Fitting a minibinder to processive diacylglycerol beta-glucosyltransferase

This site on processive diacylglycerol beta-glucosyltransferase mixes oily helical surfaces, rich in leucine and phenylalanine, with charged side chains. The chemical problem is to cover nonpolar surface while accommodating groups that normally prefer water. The binder is a helical miniprotein of 66 residues. All structures and binding outcomes here are computational estimates, and none has been measured.

Target sequence: MPQQTPKKILILSVSAGAGHMRAAQAIEAYAARDDGAGPAALASHLDMMDFVTPAFRKLYTDFYIKLVNKAPALWGYLYHATHDAPRDSSMQRLRRAVERLNTRALMAQIAAFQPDAIICTHFLPAELLSRALRQHQLSCPVWVQVTDFDLHRMWVHEQMQGYFAATDEVAFRMRHEGIPAERIHVTGIPIMPAFAQLPDRVQCAQAFGLDPRRTTILLMGGGAGLGGLETVAARLLALPGDFQLIVLAGKNAAALAALQALAGRYPGRLLAQGFTSEVERLMACADLVITKPGGLTTSECLALGLPMIVNSPIPGQEERNADYLLEQGVALKAFDAVTLEYRVRLLLDHPEQLQAMRTKALALGRPRAALDVLAQVLA

Starting binder: SIKEFFIDFIKELIDESDGNDKKYYKEALKAVKKMFDKGFNFFDIMYLLAAAPDNGKDWKEILDEL

Folding the sequences together gives this model.
């Protein structure tokens, strides 16, 4: 008899980098499921970039890309310097002035939706709502989902009902920042349902024209810092050994065309893949992935038991994600094309090491992260 | 420095823009220089740029509240 009115959850993210949006989408996807995995909820997802001017959106997006590509050491310095800097009163006055004016459209959307809880997968909405809570302009619980294997102080705000951490170490850092232990939950980072259960390797390999019995390497993440995707692919294909290479070019049409030409020179050895919404099926074909160590990509690989060679981490957050993976024994790091070649040869020649990395990744994976987040928020 | 890198980037946006966008970036450049001089960190500056002028305030009013 007791049909409950579904609780309403609002999820706030930022389309700056892929991870914040993907974590929000994962929580939203699990909230919509009525398969008995967790309590049903009515979820809505808002991107904070929809509340800024087009001129600012361009400034923010283009600057971030330019900074991490052209001056990555400068970004790393900025990341650490702002973590260590104490807040002062002049900065608080400035924030108060701007937050008061900037939040009206967001608050109107919140008022129209009437959420029972809000989940922030980025620190910007968390900061804004912390102020709204202090000013009694908002009364529902607000939760913070950290999307990296590290904690930057920008994620920590007053008045938050709770925090979700990827690991025990992130939770330890949250306690160090003064967050009460009862408000800290180690859940992992939310990933889409498609990554929670490994697809059948034989079926996926057949669908892509791959031999499921051959060692398969998946290359994704653009090849930045390693000479680009075609150059990396050519170097790997020149290695001895009977292996298949999948290169995910995504929406990069020029890279895809170059990789397809390369594939013609190596029949049966290279799959050049364009955009796909089924990356988990490519991962199911793979024994090893070469990628940048984004928080969401890391979480997906761990849940699927995929060993990694991580490359070209963005200084700050991605270096911290890489450090976690290296320390746990689930990844190797390639800092240039020569070390990538060496590490690939090493793992091809030592399948027992590759298997050990897979076992460790599965043990660390959190395929239920989104469900555990929802269980806590809806309790 | 992050200041010089960001200022140079905004100058590039000014050169590539016209109309209302050019006006926005010119005013943003002035505000950014002043905010760095007052010791605001880069993230606070980006937050301020996100918030103004969409709310109908110009940069002068916002900076006068500093």
């Amino acid at each position: 008899m007791p049909q409950q009115t579904p609780k309403k959850i609002l999820i706030l993210s930022v389309s700056a980098g892929a991870g914040h949006m993907r974590a929000a989408q994962a929580i939203e996807a699990y909230a919509a499921r009525d398969d008995g995995a967790g309590p049903a909820a009515l979820a809505s997802h808002l991107d904070m970039m929809d509340f800024v001017t087009p001129a600012f959106r361009k400034l923010y997006t283009d600057f971030y890309i330019k900074l991490v590509n052209k001056a990555p050491a400068l970004w790393g310095y900025l990341y650490h310097a702002t973590h260590d800097a104490p807040r002062d009163s002049s900065m608080q006055r400035l924030r108060r002035a701007v937050e008061r004016l900037n939040t009206r459209a967001l608050m109107a959307q919140i008022a129209a939706f009437q959420p029972d809880a809000i989940i922030c997968t980025h620190f910007l909405p968390a900061e804004l709502l912390s102020r709204a809570l202090r000013q009694h302009q908002l009364s529902c619980p607000v939760w913070v989902q950290v999307t990296d294997f590290d904690l930057h102080r920008m994620w920590v705000h007053e008045q938050m009902q709770g925090y979700f951490a990827a690991t025990d170490e992130v939770a330890f850092r949250m306690r160090h920042e003064g967050i009460p232990a009862e408000r800290i939950h180690v859940t992992g980072i939310p990933i889409m349902p498609a990554f929670a259960q490994l697809p059948d390797r034989v079926q996926c390999a057949q669908a892509f024209g791959l031999d499921p019995r051959r060692t398969t390497i998946l290359l994704m993440g653009g090849g930045a810092g390693l000479g680009g995707l075609e150059t990396v692919a050519a170097r790997l294909l020149a290695l001895p050994g009977d292996f298949q290479l999948i290169v995910l070019a995504g929406k990069n049409a020029a890279a895809l065309a170059a990789l397809q030409a390369l594939a013609g020179r190596y029949p049966g050895r290279l799959l050049a893949q364009g955009f796909t919404s089924e990356v988990e099926r490519l991962m199911a074909c793979a024994d090893l992935v070469i990628t940048k160590p984004g928080g969401l990509t890391t979480s997906e690989c761990l849940a699927l038991g995929l060993p990694m060679i991580v490359n070209s981490p963005i200084p700050g957050q991605e270096e911290r994600n890489a450090d976690y993976l290296l320390e746990q024994g689930v990844a190797l790091k390639a800092f240039d094309a020569v070390t990538l070649e060496y590490r690939v040869r090493l793992l091809l020649d030592h399948p027992e090491q590759l298997q050990a990395m897979r076992t460790k990744a599965l043990a660390l994976g959190r395929p239920r992260a989104a469900l555990d987040v929802l269980a806590q928020v809806l309790a | 420095s992050i200041k010089e890198f960001f200022i140079d980037f905004i100058k590039e946006l000014i050169d590539e823009s016209d109309g209302n966008d050019k006006k926005y970036y010119k005013e943003a450049l002035k505000a950014v220089k002043k905010m760095f001089d007052k010791g605001f960190n880069f993230f606070d500056i980006m937050y301020l740029l996100a918030a103004a002028p969409d709310n109908g305030k110009d940069w002068k009013e916002i900076l006068d509240e500093l």

Replacements are always in the binder. Each mutant is compared with the baseline, the best design up to that point, which begins as the starting binder.

The first mutant changes Phe42 to Met and Asn55 to Asp. Phe42, in helix 3, rests against target Phe63 and Leu78, while loop residue Asn55 has no steady partner. Predicted affinity is about the same, so the baseline stays. Met42 keeps only target Leu78, and Asp55 grazes target Arg104. A flexible hydrophobic side chain seems an adequate substitute for the ring.

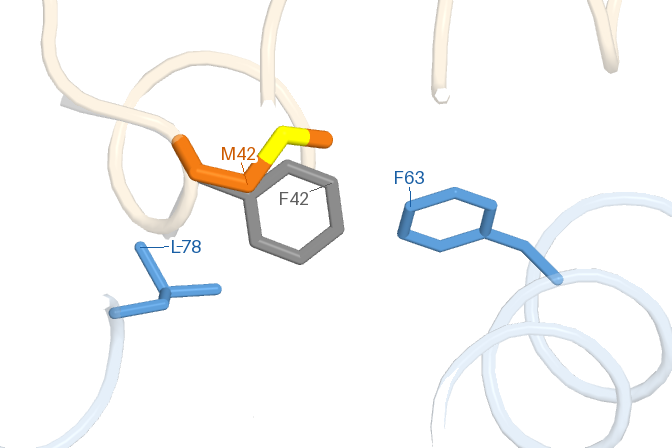
Phe42 to Met beside target Phe63 and Leu78, with the old side chain gray, the new one orange and target residues blue. Only one of the repeated predictions is pictured each time, with dashes for its possible hydrogen bonds; the text counts only contacts that most of the models share.

Next come Tyr25 to Leu and Phe42 to Lys. Tyr25, in helix 2, touches target Ala55 and Leu59 and hydrogen-bonds to that alanine's backbone; Phe42 covers target Phe63 and Leu78. Predicted binding is far weaker, and both replacements are dropped. The mutant cannot be placed reliably, so its contacts are unknown. Losing the hydrogen bond and putting a charge against oily surface are both plausible causes.

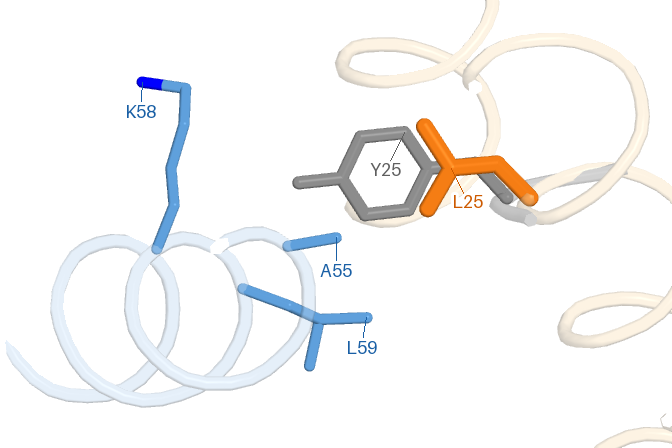
Tyr25 to Leu, overlaid on the earlier pose, with target Ala55, Lys58 and Leu59.

Another mutant combines Phe6 to Trp, Phe9 to Met and Lys57 to His. Both helix 1 phenylalanines contact target Leu59 and Phe63, and Phe9 also reaches target Asp62 and Lys66. Lys57, in helix 4, has no steady contact. The set is rejected for lower predicted affinity. Trp6 loses target Leu59 and Met9 loses target Lys66, while His57 stays uninvolved, which suggests a poorer fit along helix 1.

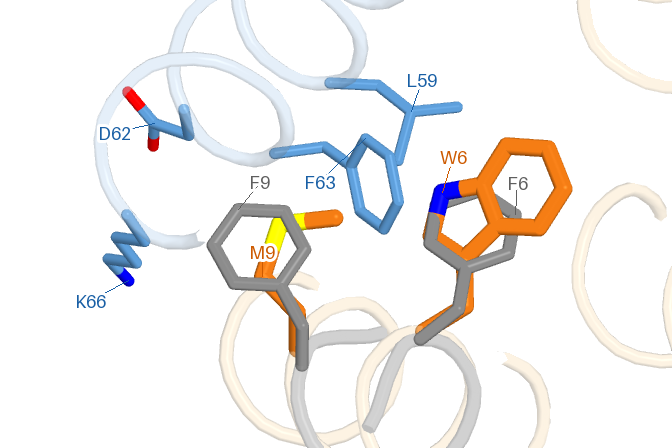
Phe6 to Trp and Phe9 to Met with target Leu59, Asp62, Phe63 and Lys66.

Ile2 to Leu comes with Asp54 to Leu and Glu65 to Thr. Ile2, in helix 1, nestles among target Phe63, Leu67, Leu74 and Leu78. Loop residue Asp54 brushes target Thr53, and Glu65 in helix 4 skims target Arg93, Ala97 and Arg100. Predicted binding hardly moves, and the baseline stands. Leu2 retains the target leucines but not Phe63, and the other new residues make no steady contact. Position 2 apparently accepts a similarly sized hydrophobe.

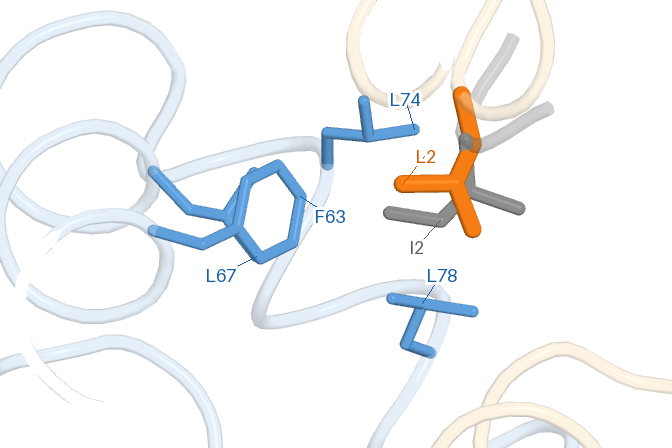
Ile2 to Leu among target Phe63, Leu67, Leu74 and Leu78.

Ala50 to Lys alters a helix 3 residue that touches target Phe56. Predicted affinity is lower, so alanine stays. Lys50 reaches target Tyr60, Phe123 and Leu124 and forms a salt bridge with target Glu127, but binder Met46 and Tyr47 lose some packing. The ion pair probably fails to repay the cost of taking a charge out of water and disturbing its neighbors.

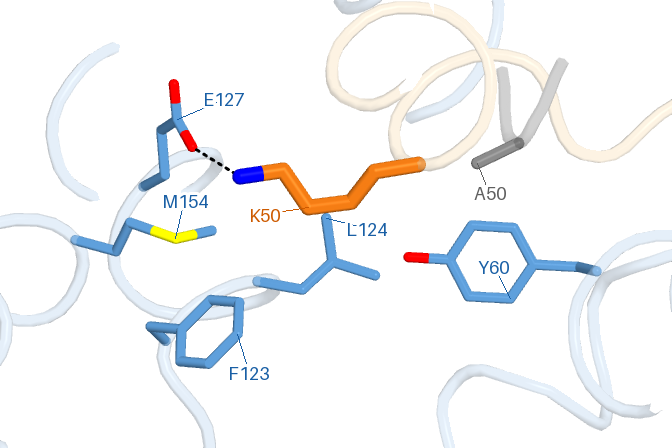
Ala50 to Lys, with the old binder overlaid on the new pose, near target Tyr60, Phe123, Leu124 and Glu127.

Now take Phe6 to Leu with Ala51 to Leu. Phe6 lies against target Leu59 and Phe63, and Ala51, in helix 3, against target Val98 and Asn102. Predicted binding is stronger, and this becomes the baseline. Leu6 keeps target Phe63, while Leu51 reaches target Leu101 and Leu128. Filling hydrophobic space beyond alanine's reach is a reasonable explanation, although the two contributions are not separated.

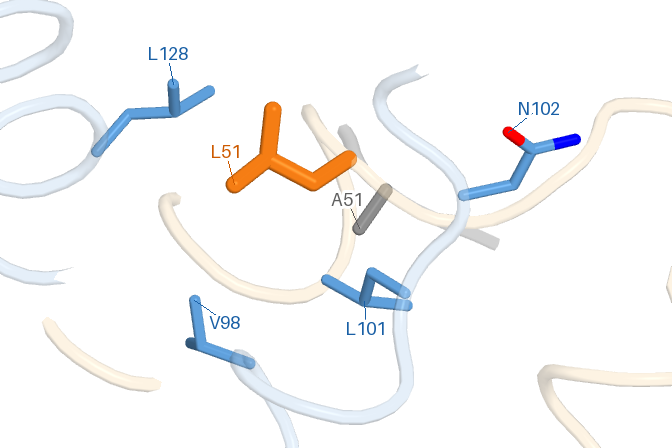
Ala51 to Leu with target Val98, Leu101, Asn102 and Leu128.

Ile2 to Val is then paired with Phe42 to Met. Both old residues contact the patch around target Phe63 and Leu78. The pair gives lower predicted affinity and is discarded. Met42 touches both of those residues, but Val2 reaches only target Leu74 and Leu78. Since Met42 is tolerated in the earlier mutant, the shorter valine is the likelier cause, though the backgrounds differ.

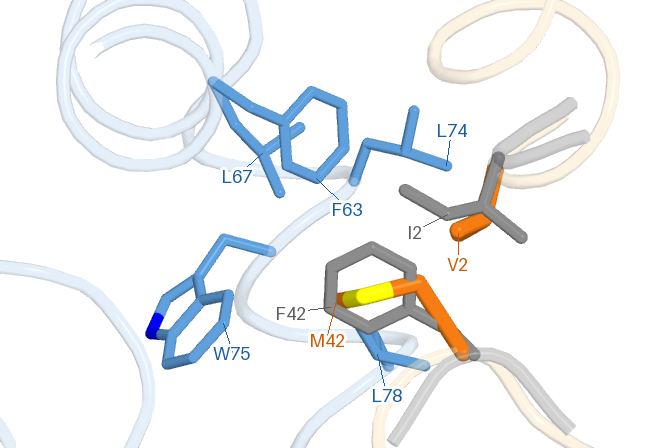
Ile2 to Val and Phe42 to Met with target Phe63, Leu67, Leu74, Trp75 and Leu78.

In helix 3, the next replacements are Tyr47 to Phe and Leu49 to Arg. Tyr47 contacts target Leu94, Val98, Leu124 and Glu127, and Leu49 leans on target Phe56. Predicted affinity is much lower, and neither is kept. No dependable bound structure emerges. Arginine may be costly in a nonpolar setting, but the missing tyrosine hydroxyl could matter too.

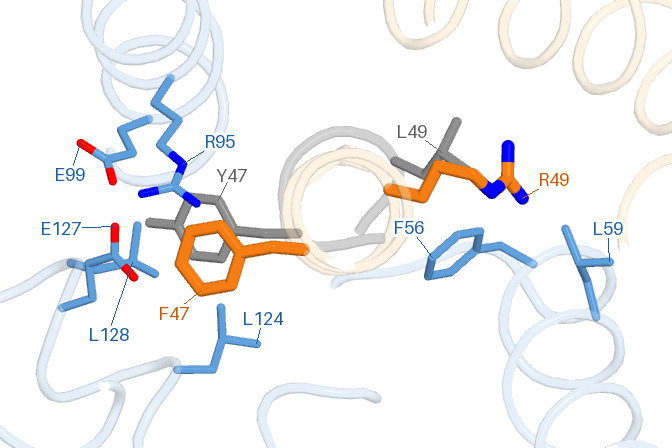
Tyr47 to Phe and Leu49 to Arg with target residues including Phe56, Leu59, Leu124 and Glu127.

Phe42 to Tyr is tested with Gly56 to Glu and Glu65 to Ala. Phe42 meets target Phe63 and Leu78, Gly56 in helix 4 has no steady partner, and Glu65 now forms a salt bridge with target Arg100. Predicted affinity is higher, so all three enter the baseline. Tyr42 preserves the ring's contacts, Glu56 stays off the target, and Ala65 touches target Leu94. Elsewhere, binder Asp44 pairs with target Arg95, and binder Tyr47 hydrogen-bonds to target Glu99. These contacts may help, as may a steadier helix without glycine, but no single replacement can take the credit.

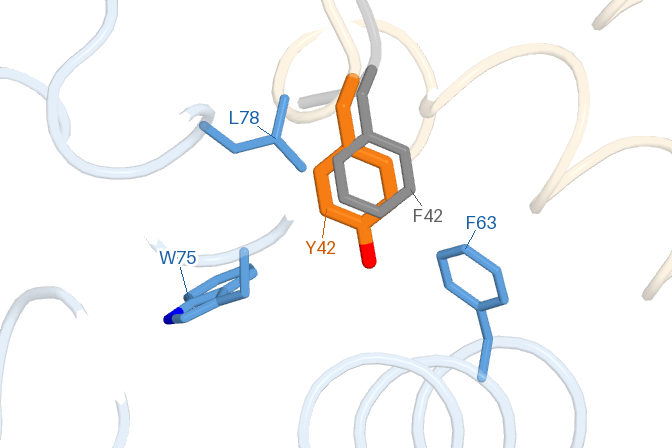
Phe42 to Tyr beside target Phe63, Trp75 and Leu78.

Val32 to Thr changes a helix 2 residue with no steady target contact. With predicted binding essentially unchanged, valine remains. Thr32 also stays off the target, and its similar shape may explain why it is tolerated despite some contact shifts elsewhere.

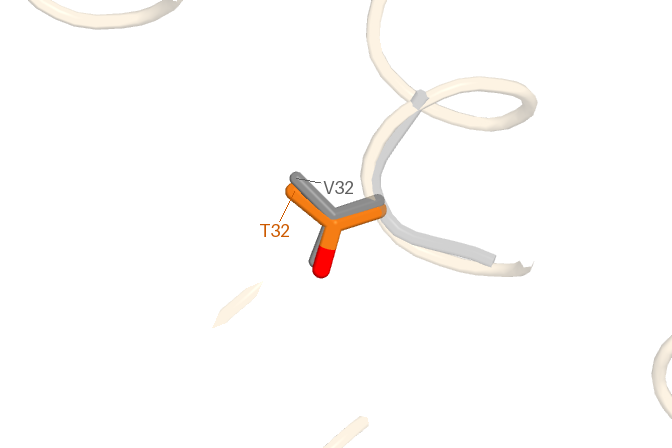
Val32 to Thr, with no target residue near enough to draw.

The following mutant carries Leu6 to Phe and Leu66 to Phe. Leu6 touches target Phe63, and Leu66, at the chain's end, touches target Leu94. Predicted binding is weaker, so both leucines stay. Phe6 regains target Leu59 and Phe66 keeps target Leu94, but binder Leu48 and Ala65 lose contact with the latter. Extra bulk at either position may unsettle the surrounding fit.

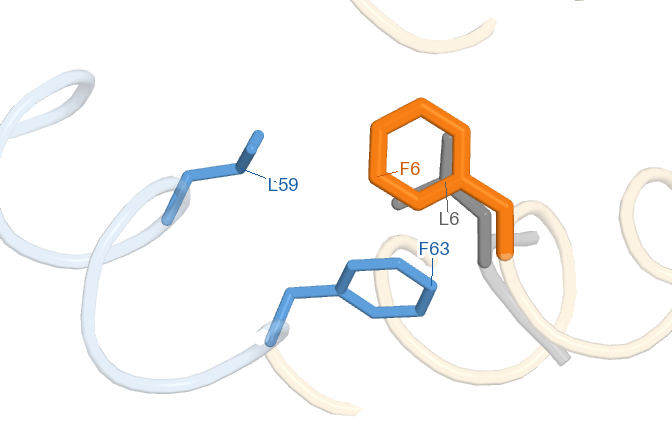
Leu6 to Phe with target Leu59 and Phe63.

Ala50 to Met revisits the residue beside target Phe56. Predicted affinity is similar, and the baseline is retained. Met50 keeps that contact and adds target Met48 and Leu124 without evident benefit. There seems to be room for a long side chain, which points to charge as lysine's problem here.

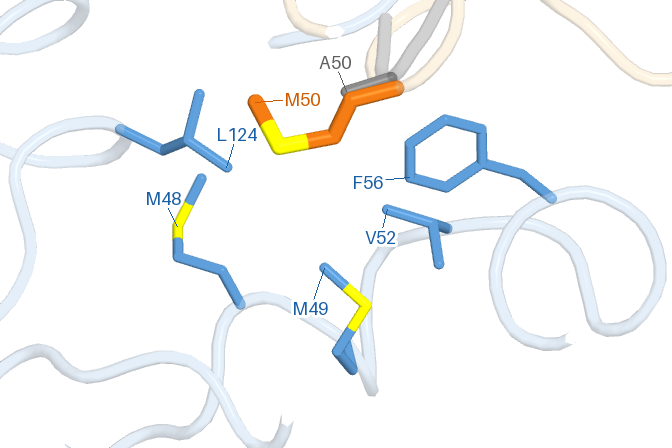
Ala50 to Met near target Met48, Phe56 and Leu124.

Glu27 to Asn removes a charge from helix 2, at a position with no steady target partner. The result is stronger predicted binding and a new baseline. Asn27 has no steady partner either. Elsewhere, binder Lys38 regains a backbone hydrogen bond with target Arg93, while the links to target Arg95 and Glu99 disappear. The contacts do not explain the gain, which may be indirect.

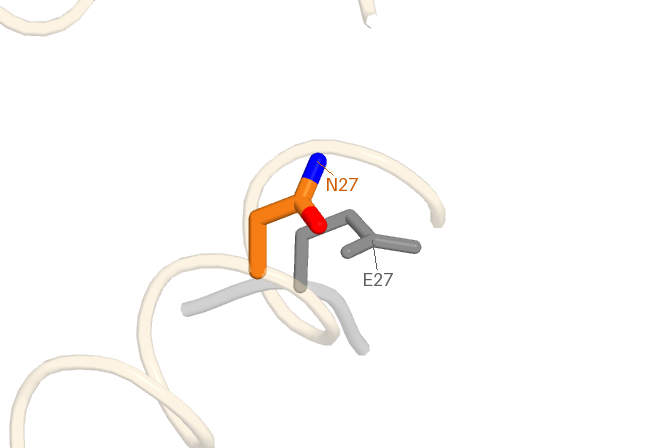
Glu27 to Asn, with no target residue within drawing range.

Leu6 to Phe appears again, with Ile62 to Leu and Ala65 to Pro. Leu6 contacts target Phe63; in helix 4, Ile62 lies against target Ala97 and Arg100, and Ala65 against target Arg96 and Ala97. Predicted binding is much weaker, and the mutant is set aside. Phe6 adds target Leu59, Leu62 only grazes target Leu94 and Val98, and Pro65 shifts to target Leu94. Proline lacks the backbone NH used in helical hydrogen bonds and may distort helix 4, though the other replacements could contribute.

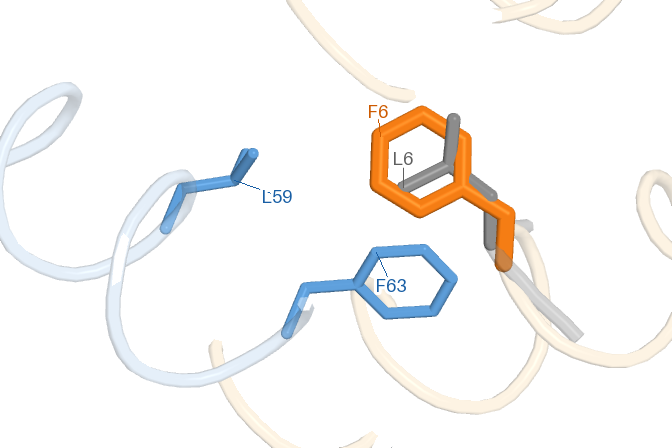
Leu6 to Phe in this mutant, alongside target Leu59 and Phe63.

Glu12 to Val is combined with Tyr25 to His. Glu12, in helix 1, forms a salt bridge with target Lys66, and Tyr25 hydrogen-bonds to the backbone of target Ala55. Predicted affinity is far lower, leaving the baseline in place. Val12 has no steady contact, and His25 touches target Ala55 without the hydrogen bond. Either lost polar link could be responsible, although both mutants lacking Tyr25 fare very poorly.

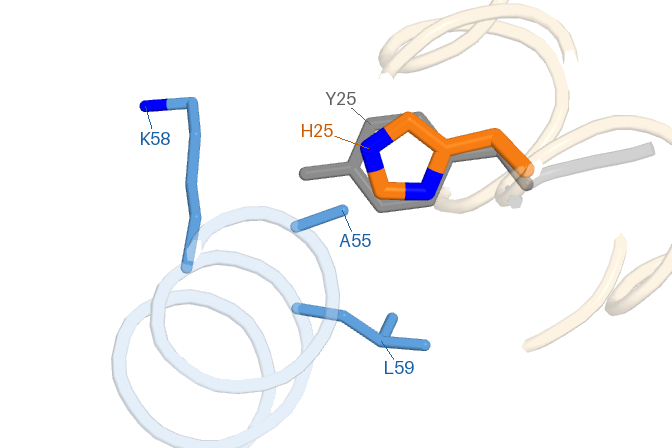
Tyr25 to His with target Ala55, Lys58 and Leu59.

The best design overall carries Phe6 to Leu, Glu27 to Asn, Phe42 to Tyr, Ala51 to Leu, Gly56 to Glu and Glu65 to Ala. Its predicted binding is far stronger than the starting binder's, and its interface is modelled with confidence.

Final binder: SIKEFLIDFIKELIDESDGNDKKYYKNALKAVKKMFDKGFNYFDIMYLLALAPDNEKDWKEILDAL

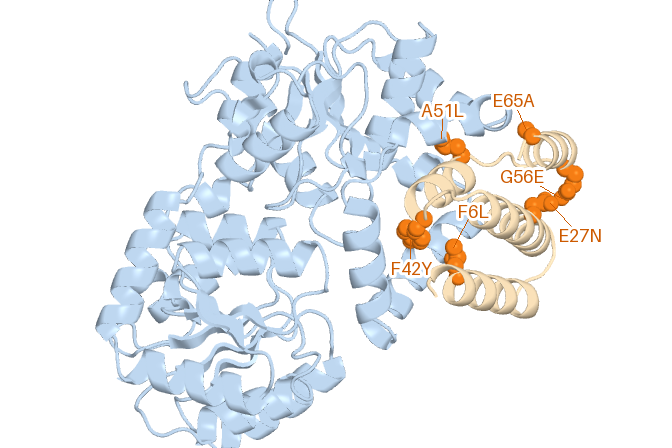
The final complex, with the target pale blue, the binder pale orange and side chains that differ from the start as orange spheres.

For this target, the predictions favor a broad hydrophobic face with a few well-placed polar links. Binder Ile2, Phe5, Leu6 and Phe9 cover the region around target Phe63, with isoleucine or leucine suiting position 2 and leucine apparently preferable to a ring at 6. In helix 3, aromatic Tyr42, Phe43 and Tyr47 join nonpolar Leu49, alanine or methionine at 50, and Leu51. The favored design also keeps Tyr25 for the backbone of target Ala55, Glu12 for target Lys66, and Ile62 and Ala65 against target Ala97.

The predictions argue against lysine at 50 and, less certainly because those replacements come in groups, against positive charges at 42 or 49, valine at 2 and proline at 65. Extra contacts alone do not ensure higher predicted affinity, and positions off the interface can still affect it.